# Design review: a nanobody against a RelE/ParE family toxin

This site posed a problem of mixed chemistry. Lysines and arginines crowded around a few hydrophobic side chains and stretches of exposed loop backbone, so a binder had to cover nonpolar surface and satisfy polar groups amid considerable positive charge. The target was a bacterial RelE/ParE family toxin from a type II toxin-antitoxin system. All structures and binding outcomes here were computed, and none was measured.

Target sequence: MRIFKTKDFDKDASGNGVPDNALVEAARRAEAGLLDAELGKFLIKQRIARTRSGRSRGFRAIAVFRKNDLAVFVHLFGKNEKSSLSPAEEGTFREAAKIIAALPQDKIAALVAAGEWIEVEQ

Starting nanobody: QVQLVETGGGLVQAGGSLRLSCVASGGTSSISAVGWFRQAPGKERDFVAGINFIRGVLYYQDSVKGRFTISRDNAKNTVYLQMNSLKPEDTAVYYCKAVLLSRSRSPRHPSVWGRGTLVTVSS

Predicted structure:
């Protein structure tokens, strides 16, 4: 399975100290079918483990997900934010997830080359 | 069809221990992973611990690491959750979920939930 962050997600993750290995763990749990929440056919909400310091609860994130293939992290909930989407937001993410899940490899490669997506090393 | 039954819930004082069992029946060779989830009153169902049978990997929510242990007994088709050093915030209905291996083109693995078992931790 390949794992990506959007540019916006990467900015938010960096600003909150969310390392790539926490994203890998969350994606591997999802690949095993151990999903925290299913928001649509290609859309999940997944808990991101915090650092080993142990002092605050972990983050939650929205990802486009297709088993054995693809995880794209697209939204990170802030510590002060409610970790749920409005119906309108959920609809928007669900439609985007359909588009993302249908992207051919050359389009994915173009997104990475343009810096819009960042591939996460496993 | 795969069916799951959770047992071992009950009332326990803070600092105590409980062992939950998730007993699987019907077509159990298709199970690729089992997870424990919990739901406290008024809250969303939350992941607790899981075992991936294919990779042999264990997963734990941060708040339960070092206190909870997930294990498997294949001969009994049972997955256990040993819960030590229980706290009042562990009070919830605990559910097991079995993930079924599927060769279909579906974006998700099919899964089955148990009925749940109540754990109450008093202070």
């Amino acid at each position: 399975m390949r794992i990506f962050k959007t540019k916006d997600f990467d900015k938010d993750a960096s600003g909150n100290g969310v390392p790539d290995n926490a994203l890998v763990e969350a994606a591997r749990r999802a690949e095993a079918g151990l999903l925290d929440a299913e928001l649509g056919k290609f859309l999940i909400k997944q808990r991101i483990a915090r650092t080993r310091s142990g002092r605050s609860r972990g983050f939650r994130a929205i990802a486009v997900f297709r088993k054995n293939d693809l995880a794209v992290f697209v939204h990170l909930f802030g510590k002060n934010e409610k970790s749920s989407l409005s119906p309108a937001e959920e609809g928007t993410f669900r439609e985007a997830a359909k588009i993302i899940a249908a992207l051919p490899q050359d389009k994915i490669a173009a997104l990475v080359a343009a810096g819009e997506w960042i591939e996460v090393e496993q | 069809q795969v069916q799951l039954v959770e047992t071992g819930g009950g009332l326990v004082q803070a600092g105590g221990s409980l062992r939950l069992s998730c007993v699987a029946s019907g077509g159990t060779s298709s199970i690729s992973a089992v997870g424990w989830f919990r739901q406290a009153p008024g809250k969303e169902r939350d992941f607790v611990a899981g075992i991936n049978f294919i990779r042999g990997v264990l997963y734990y929510q941060d708040s339960v690491k070092g206190r909870f242990t997930i294990s498997r007994d294949n001969a009994k088709n049972t997955v256990y959750l040993q819960m030590n050093s229980l706290k009042p915030e562990d009070t919830a209905v605990y559910y097991c979920k079995a993930v079924l291996l599927s060769r279909s083109r579906s974006p998700r693995h099919p899964s089955v939930w148990g009925r749940g078992t109540l754990v109450t931790v008093s202070s």

Residues are numbered sequentially along each chain, without an antibody numbering scheme. In the starting model, the binder's framework residues Glu44 and Asp46 formed salt bridges with target Lys45 and Arg47, respectively. Binder Phe47 and Tyr59 lay against target Arg29 and Leu34, while CDR3 reached the loops around target Gly33, Lys41 and Lys67. Each design was made from the best one so far, called the reference, and compared with it.

Design 1. V99S in the binder weakened predicted binding. Val99 in CDR3 had rested against target Gly33, whereas the serine variant could not be placed reliably on the target. Glycine leaves its backbone exposed, and a branched nonpolar side chain probably covered it better than a small hydroxyl could. The starting design remained the reference.

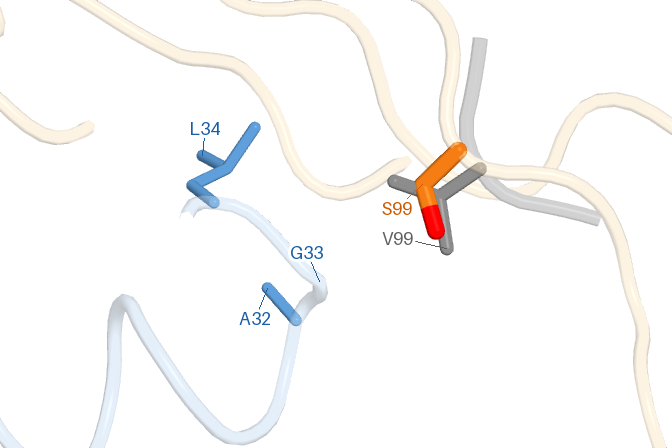
V99S near target Ala32, Gly33 and Leu34, with the old side chain gray, the new one orange and target residues blue. Each close-up shows one of several predicted models, with close polar atoms joined by dashes; the text goes by what most predictions agree on, which may be fewer bonds.

Design 2. K97S yielded a binder predicted to grip the target far less firmly. Lys97 in CDR3 had donated a hydrogen bond to the backbone of target Gly33, and with serine the model settled on no dependable arrangement. Serine was presumably too short to reach that backbone, and Lys97 was kept.

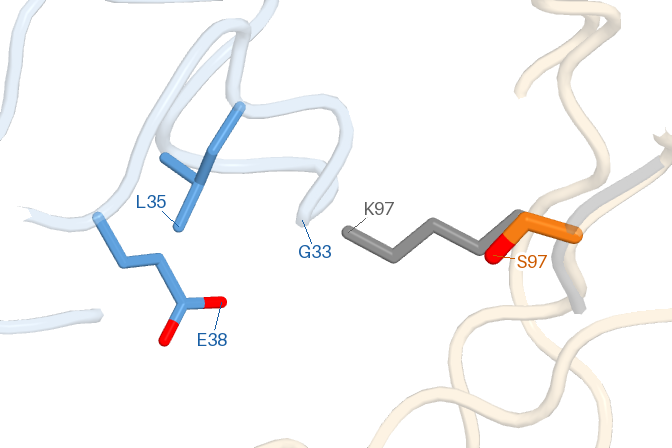
K97S, overlaid on the earlier pose, with target Gly33, Leu35 and Glu38.

Design 3. Introducing Y59W increased predicted affinity. Tyr59 in CDR2 had lain against target Arg29 and Leu34; tryptophan kept both and also reached Ala32. The broader indole ring likely covered more of the nonpolar patch where this target helix runs into a loop. This design became the reference.

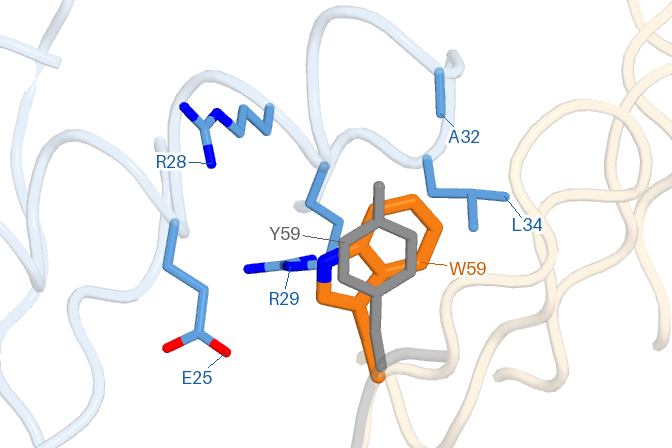
Y59W beside target Glu25, Arg28, Arg29, Ala32 and Leu34.

Design 4. Against the reference, the S106R variant lost on predicted affinity. Binder residue 106 hydrogen-bonded to target Lys67 through its backbone both before and after, so arginine added nothing, and neighboring Pro107 lost contact with target Arg66. A bulky cation may have been unwelcome beside these basic residues. The replacement was dropped.

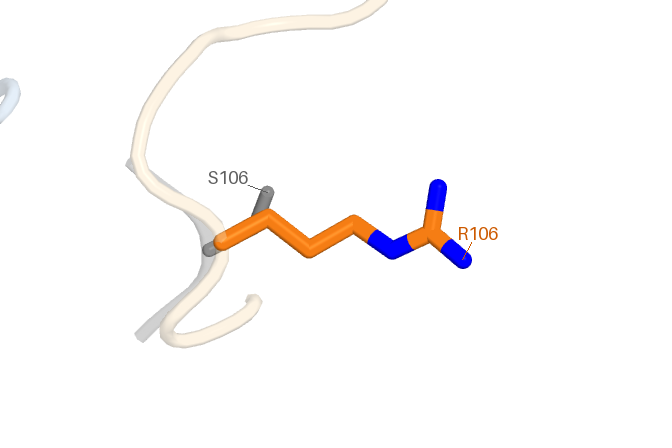
S106R, with no target residue near enough to be drawn.

Design 5. With R103S+S106T+R108Y in place, predicted binding rose. Binder residue 103 had no lasting contact in either form. Thr106 kept the backbone bond to target Lys67 and added a side-chain hydrogen bond to it. Tyr108, like the arginine, touched target Leu35 and Phe65 and bonded to the backbone of Gly40 and Leu43; it gave up the bond to Lys41 but gained contact with Glu38 and Ile44. Binder Pro107 lost contact with target Arg66. Fuller packing and reduced positive charge were plausible causes, though no single replacement could be credited. All three entered the reference.

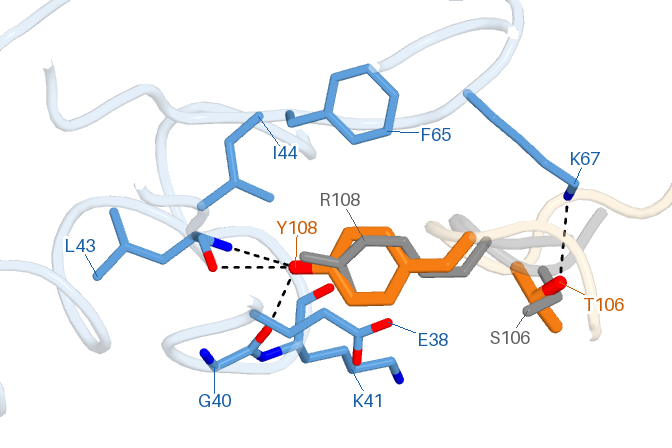
R108Y+S106T with target Glu38, Gly40, Lys41, Leu43, Ile44, Phe65 and Lys67.

Design 6. Predicted engagement of the target by the R105S+P107K+Y108F variant waned sharply. Binder Arg105 had sat near target Arg66, and Pro107 had rested on target Lys41 and Phe42 while pairing backbones with Lys67. Their replacements only grazed Lys67, and binder Thr106 lost its backbone bond there. Phe108 still packed well but, lacking a hydroxyl, made no bonds to target Gly40 or Leu43. The blame could not be divided, and the set was discarded.

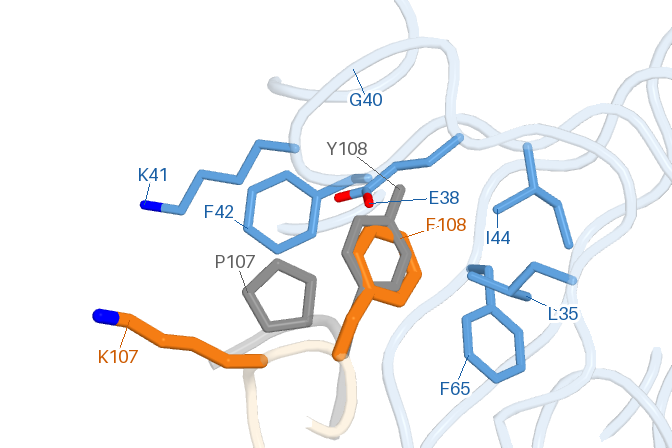
Y108F+P107K with target Leu35, Glu38, Gly40, Lys41, Phe42, Ile44 and Phe65.

Design 7. S104D in the binder strengthened predicted binding. Ser104 had hydrogen-bonded to target Lys67 through both backbone and side chain; aspartate kept the backbone bond and turned the other into a salt bridge. Binder Ser102 and Arg105 gained backbone bonds to target Asn68 and Arg66, respectively, and framework Phe37 met target Leu34. The charge pair seemed to settle the surrounding loop, and this design became the reference.

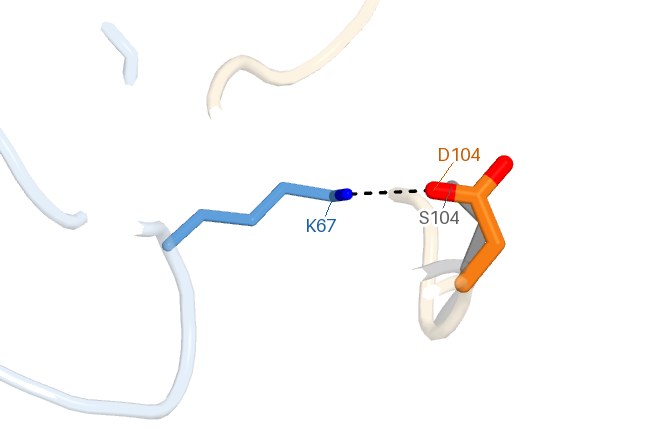
S104D beside target Lys67.

Design 8. V99L+S103M+Y108E yielded a binder expected to hold the target much less firmly. In the reference, binder Val99 covered target Gly33, Ser103 brushed Asn68, and Tyr108 filled the pocket lined by target Leu35, Glu38, Lys41, Ile44 and Phe65. The variant had no trustworthy placement, so its contacts could not be read. A carboxylate near target Glu38 was one plausible liability, and none of the replacements was kept.

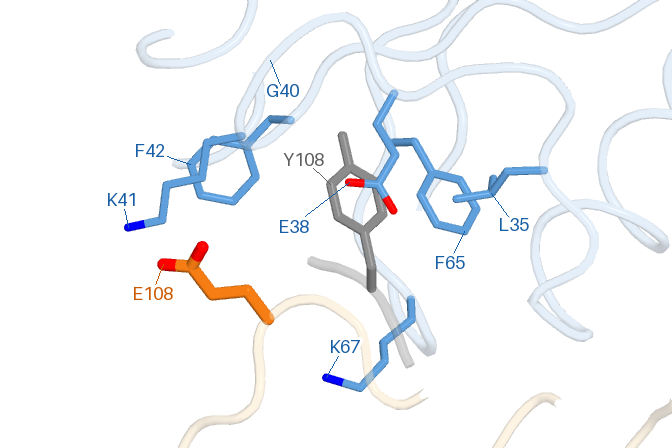
Y108E, overlaid on the earlier pose, with target Leu35, Glu38, Gly40, Lys41, Phe42, Phe65 and Lys67.

Design 9. Introducing Y108G greatly decreased predicted affinity. Glycine retained only glancing contact with target Gly33, Leu35 and Glu38, losing the ring's packing and the hydroxyl's bonds. Binder Pro107 picked up target Leu35 and Ile44, but the salt bridge from Asp104 to target Lys67 disappeared. This lone replacement suggested that Tyr108 anchored the whole loop, and the tyrosine stayed.

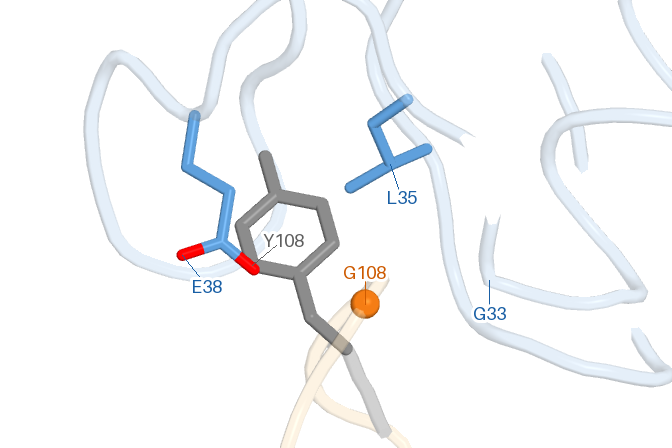
Y108G near target Gly33, Leu35 and Glu38, with the old binder overlaid on the new pose.

Design 10. Against the reference, the P107R variant lost heavily on predicted affinity. Proline's packing against target Lys41 and Phe42 and its backbone bond to Lys67 gave way to faint contact with those lysines. Binder Asp104 lost its salt bridge as well. As with lysine in design 6, a flexible cation probably could neither hold the loop's shape nor suit its basic neighbors. Pro107 was retained.

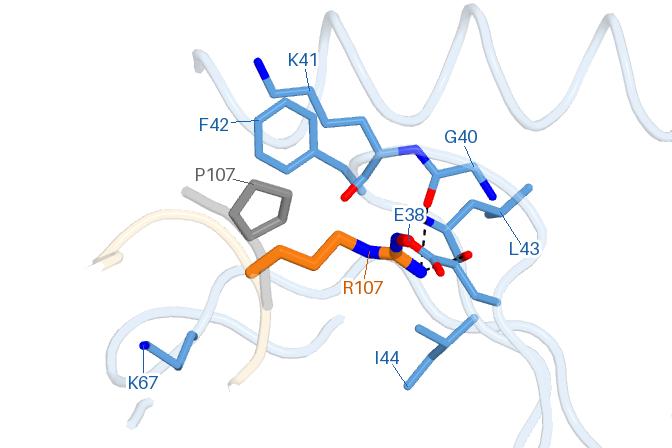
P107R amid target Glu38, Gly40, Lys41, Phe42, Leu43, Ile44 and Lys67.

Design 11. With W59Y+R105S+Y108N in place, predicted binding fell steeply. Binder Tyr59 kept target Arg29 and Leu34 but missed Glu25 and Ala32, both of which tryptophan reached in the reference. Ser105 lost target Arg66, and Asn108 touched only Glu38. New contacts from binder Asn52 to target Ala32 and from His109 to Gly33 evidently did not compensate. The reversal at 59 undid an earlier gain, but its share here was unknown, and the reference stood.

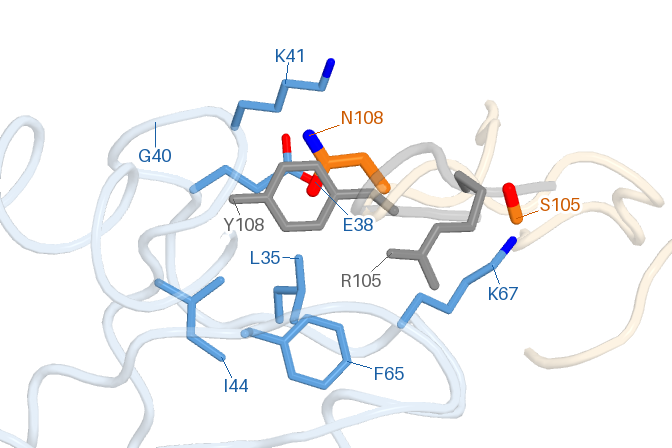
Y108N+R105S with target Leu35, Glu38, Gly40, Lys41, Ile44, Phe65 and Lys67.

Design 12. Modelled engagement by the R105M variant waned markedly. Binder Arg105 had lain against target Arg66 and bonded to it through its backbone, despite their like charges. Methionine found no consistent partner, and binder Ser102 lost its bond to target Asn68. Removing an apparent repulsion thus did not help, perhaps because arginine's packing supported the loop. Arg105 stayed.

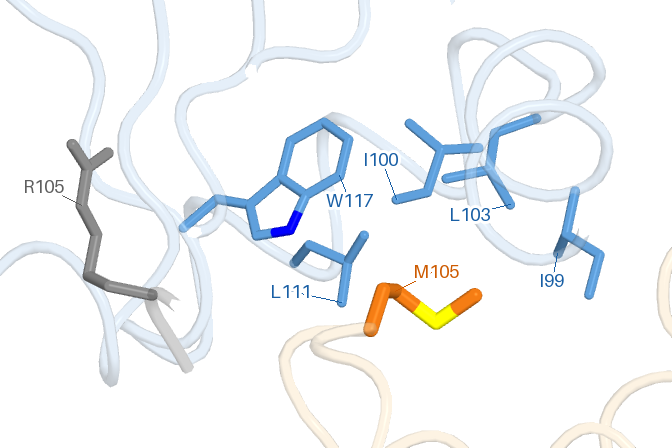
R105M with target Ile99, Ile100, Leu103, Leu111 and Trp117, the old binder overlaid on the new pose.

Design 13. K97E+S102G+Y108S in the binder greatly weakened predicted binding. The nanobody took a different pose, in which Glu97 exchanged lysine's bond to target Gly33 for one to Ser86 and sat near the like-charged Glu89. Binder Gly102 and Ser108 kept no regular contacts. Losing the side chains at 97 and 108 together may have released the original pose, and the set was rejected.

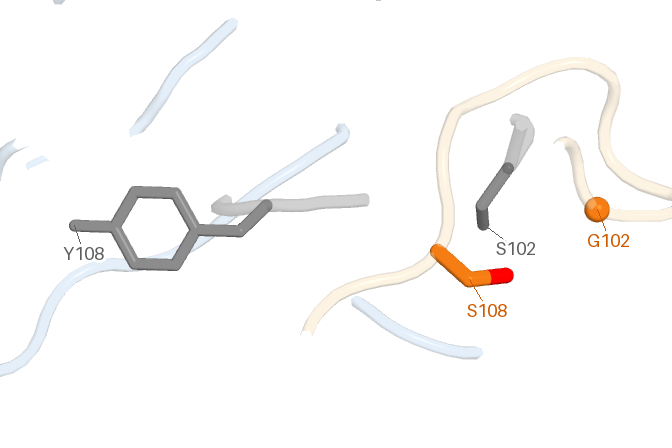
Y108S+S102G, the old binder overlaid on the new pose, with no target residue near enough to be drawn.

Design 14. S102R yielded a binder with a far looser predicted grip. Serine's backbone bond to target Asn68 gave way to marginal contact with Lys67 and Asn68, and binder Arg105 lost its bond to target Arg66. Since the original bond came from the backbone, arginine probably acted indirectly, its bulk and charge displacing the loop. Ser102 was kept.

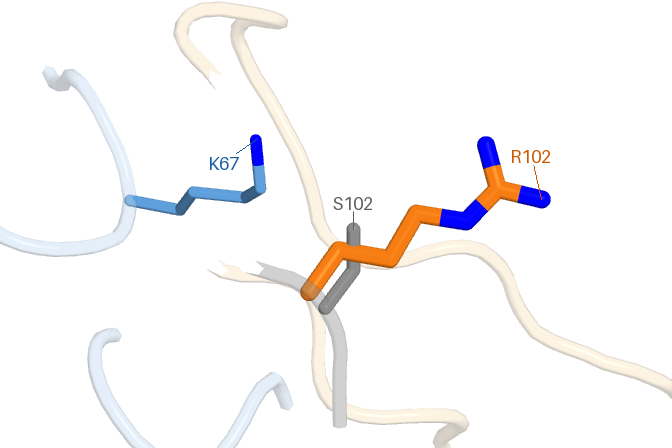
S102R beside target Lys67.

Design 15. Introducing R105D decreased predicted affinity, though less than methionine had. Aspartate formed no salt bridge with target Arg66 and only skimmed Lys67. The bond to target Asn68 passed from binder Ser102 to Asp104, and Phe37 lost target Leu34. Negative charge may have softened the loss of arginine's packing, but the contacts did not establish this. The reference was unchanged.

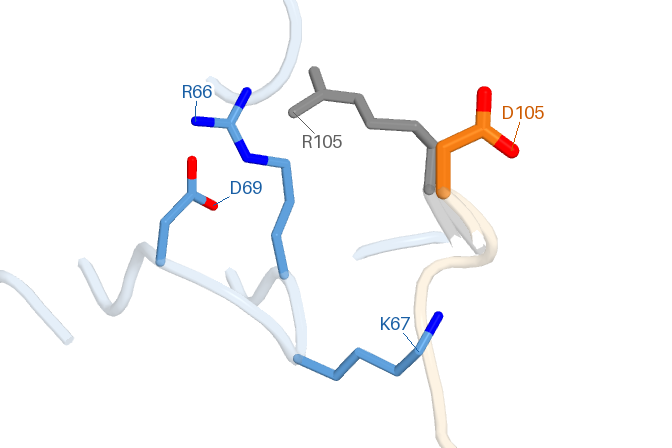
R105D with target Arg66, Lys67 and Asp69.

Design 16. Against the reference, the A33R+G35V+H109W variant lost by a wide margin on predicted affinity. Binder Ala33 and Gly35 in CDR1 had lightly touched target Ala32 and Leu34, while His109 bonded to the Glu31 backbone and leaned on Lys67. In a different pose, Arg33 formed salt bridges with target Glu81 and Glu89, Val35 met Glu81, and Trp109 lay against Val74, Phe93 and Ala96. The larger side chains may not have fitted the original interface, and none was adopted.

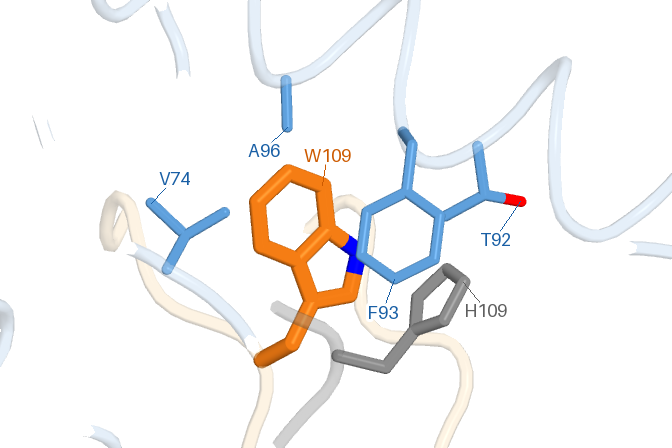
H109W with target Val74, Thr92, Phe93 and Ala96, the old binder overlaid on the new pose.

Design 17. With S103E+D104S+Y108D in place, predicted binding fell a long way. Binder Glu103 found no partner, Ser104 lost the salt bridge to target Lys67, and Asp108 faced the like charge of target Glu38. The loop's backbone bonds shifted, with binder Ser102 and Arg105 now meeting target Lys67. Acidic residues apparently needed precise placement even on this basic surface, although the effects were not separable. The set was dropped.

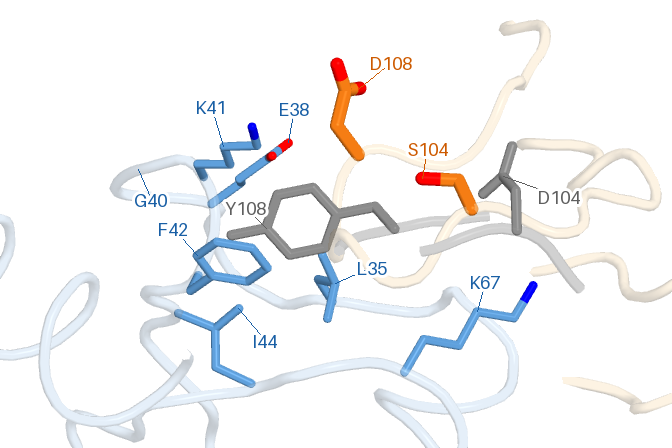
Y108D+D104S with target Leu35, Glu38, Gly40, Lys41, Phe42, Ile44 and Lys67.

Design 18. Computed engagement by the W59Q variant waned substantially. Glutamine hydrogen-bonded to the backbone of target Glu25 and still touched Arg29, but abandoned Ala32 and Leu34; binder His109 also lost its bond to target Glu31. The order of tryptophan, tyrosine and then glutamine suggested that nonpolar coverage mattered more here than a new hydrogen bond. Trp59 stayed.

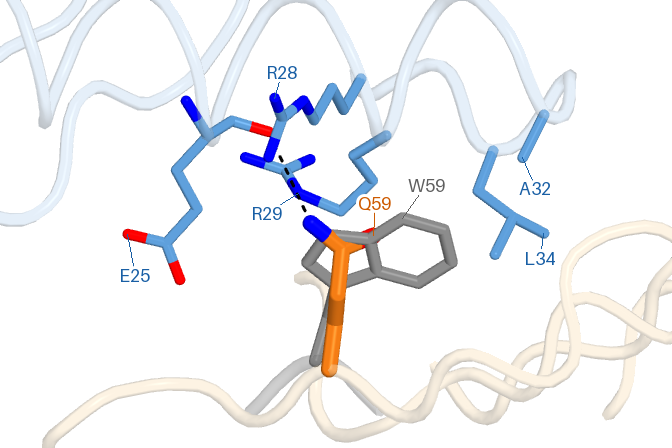
W59Q beside target Glu25, Arg28, Arg29, Ala32 and Leu34.

The best overall was design 7, carrying Y59W+R103S+S104D+S106T+R108Y. Its interface was modelled with confidence, and its predicted binding was far stronger than that of the starting nanobody.

Final sequence: QVQLVETGGGLVQAGGSLRLSCVASGGTSSISAVGWFRQAPGKERDFVAGINFIRGVLWYQDSVKGRFTISRDNAKNTVYLQMNSLKPEDTAVYYCKAVLLSSDRTPYHPSVWGRGTLVTVSS

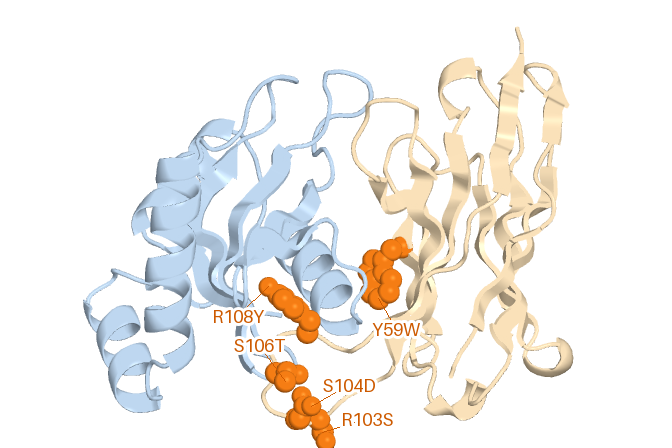
The final complex, with the target pale blue, the binder pale orange and side chains that differ from the start as orange spheres.

For this target, the predictions favored a broad aromatic at binder position 59, over target Arg29, Ala32 and Leu34, and tyrosine at 108, with its ring among target Leu35, Ile44 and Phe65 and its hydroxyl bonded to loop backbone. Target Gly33 was best served by the long Lys97 and nonpolar Val99. Along target Arg66 to Asn68, they favored a small residue at binder 102, aspartate at 104, arginine at 105, a small hydroxyl side chain at 106 and proline at 107. The framework salt bridges from Glu44, Asp46 and Asp62 to target Lys45, Arg47 and Arg50 were present in the final model but never tested.

The predictions disfavored arginine at binder 102, 106 or 107, and shrinking the side chains at 59, 97, 99 or 108. Every design with a small or acidic residue at 108 fared much worse. Added negative charge was favored where it met target Lys67 directly, while Arg105 was worth keeping despite its like-charged neighbor.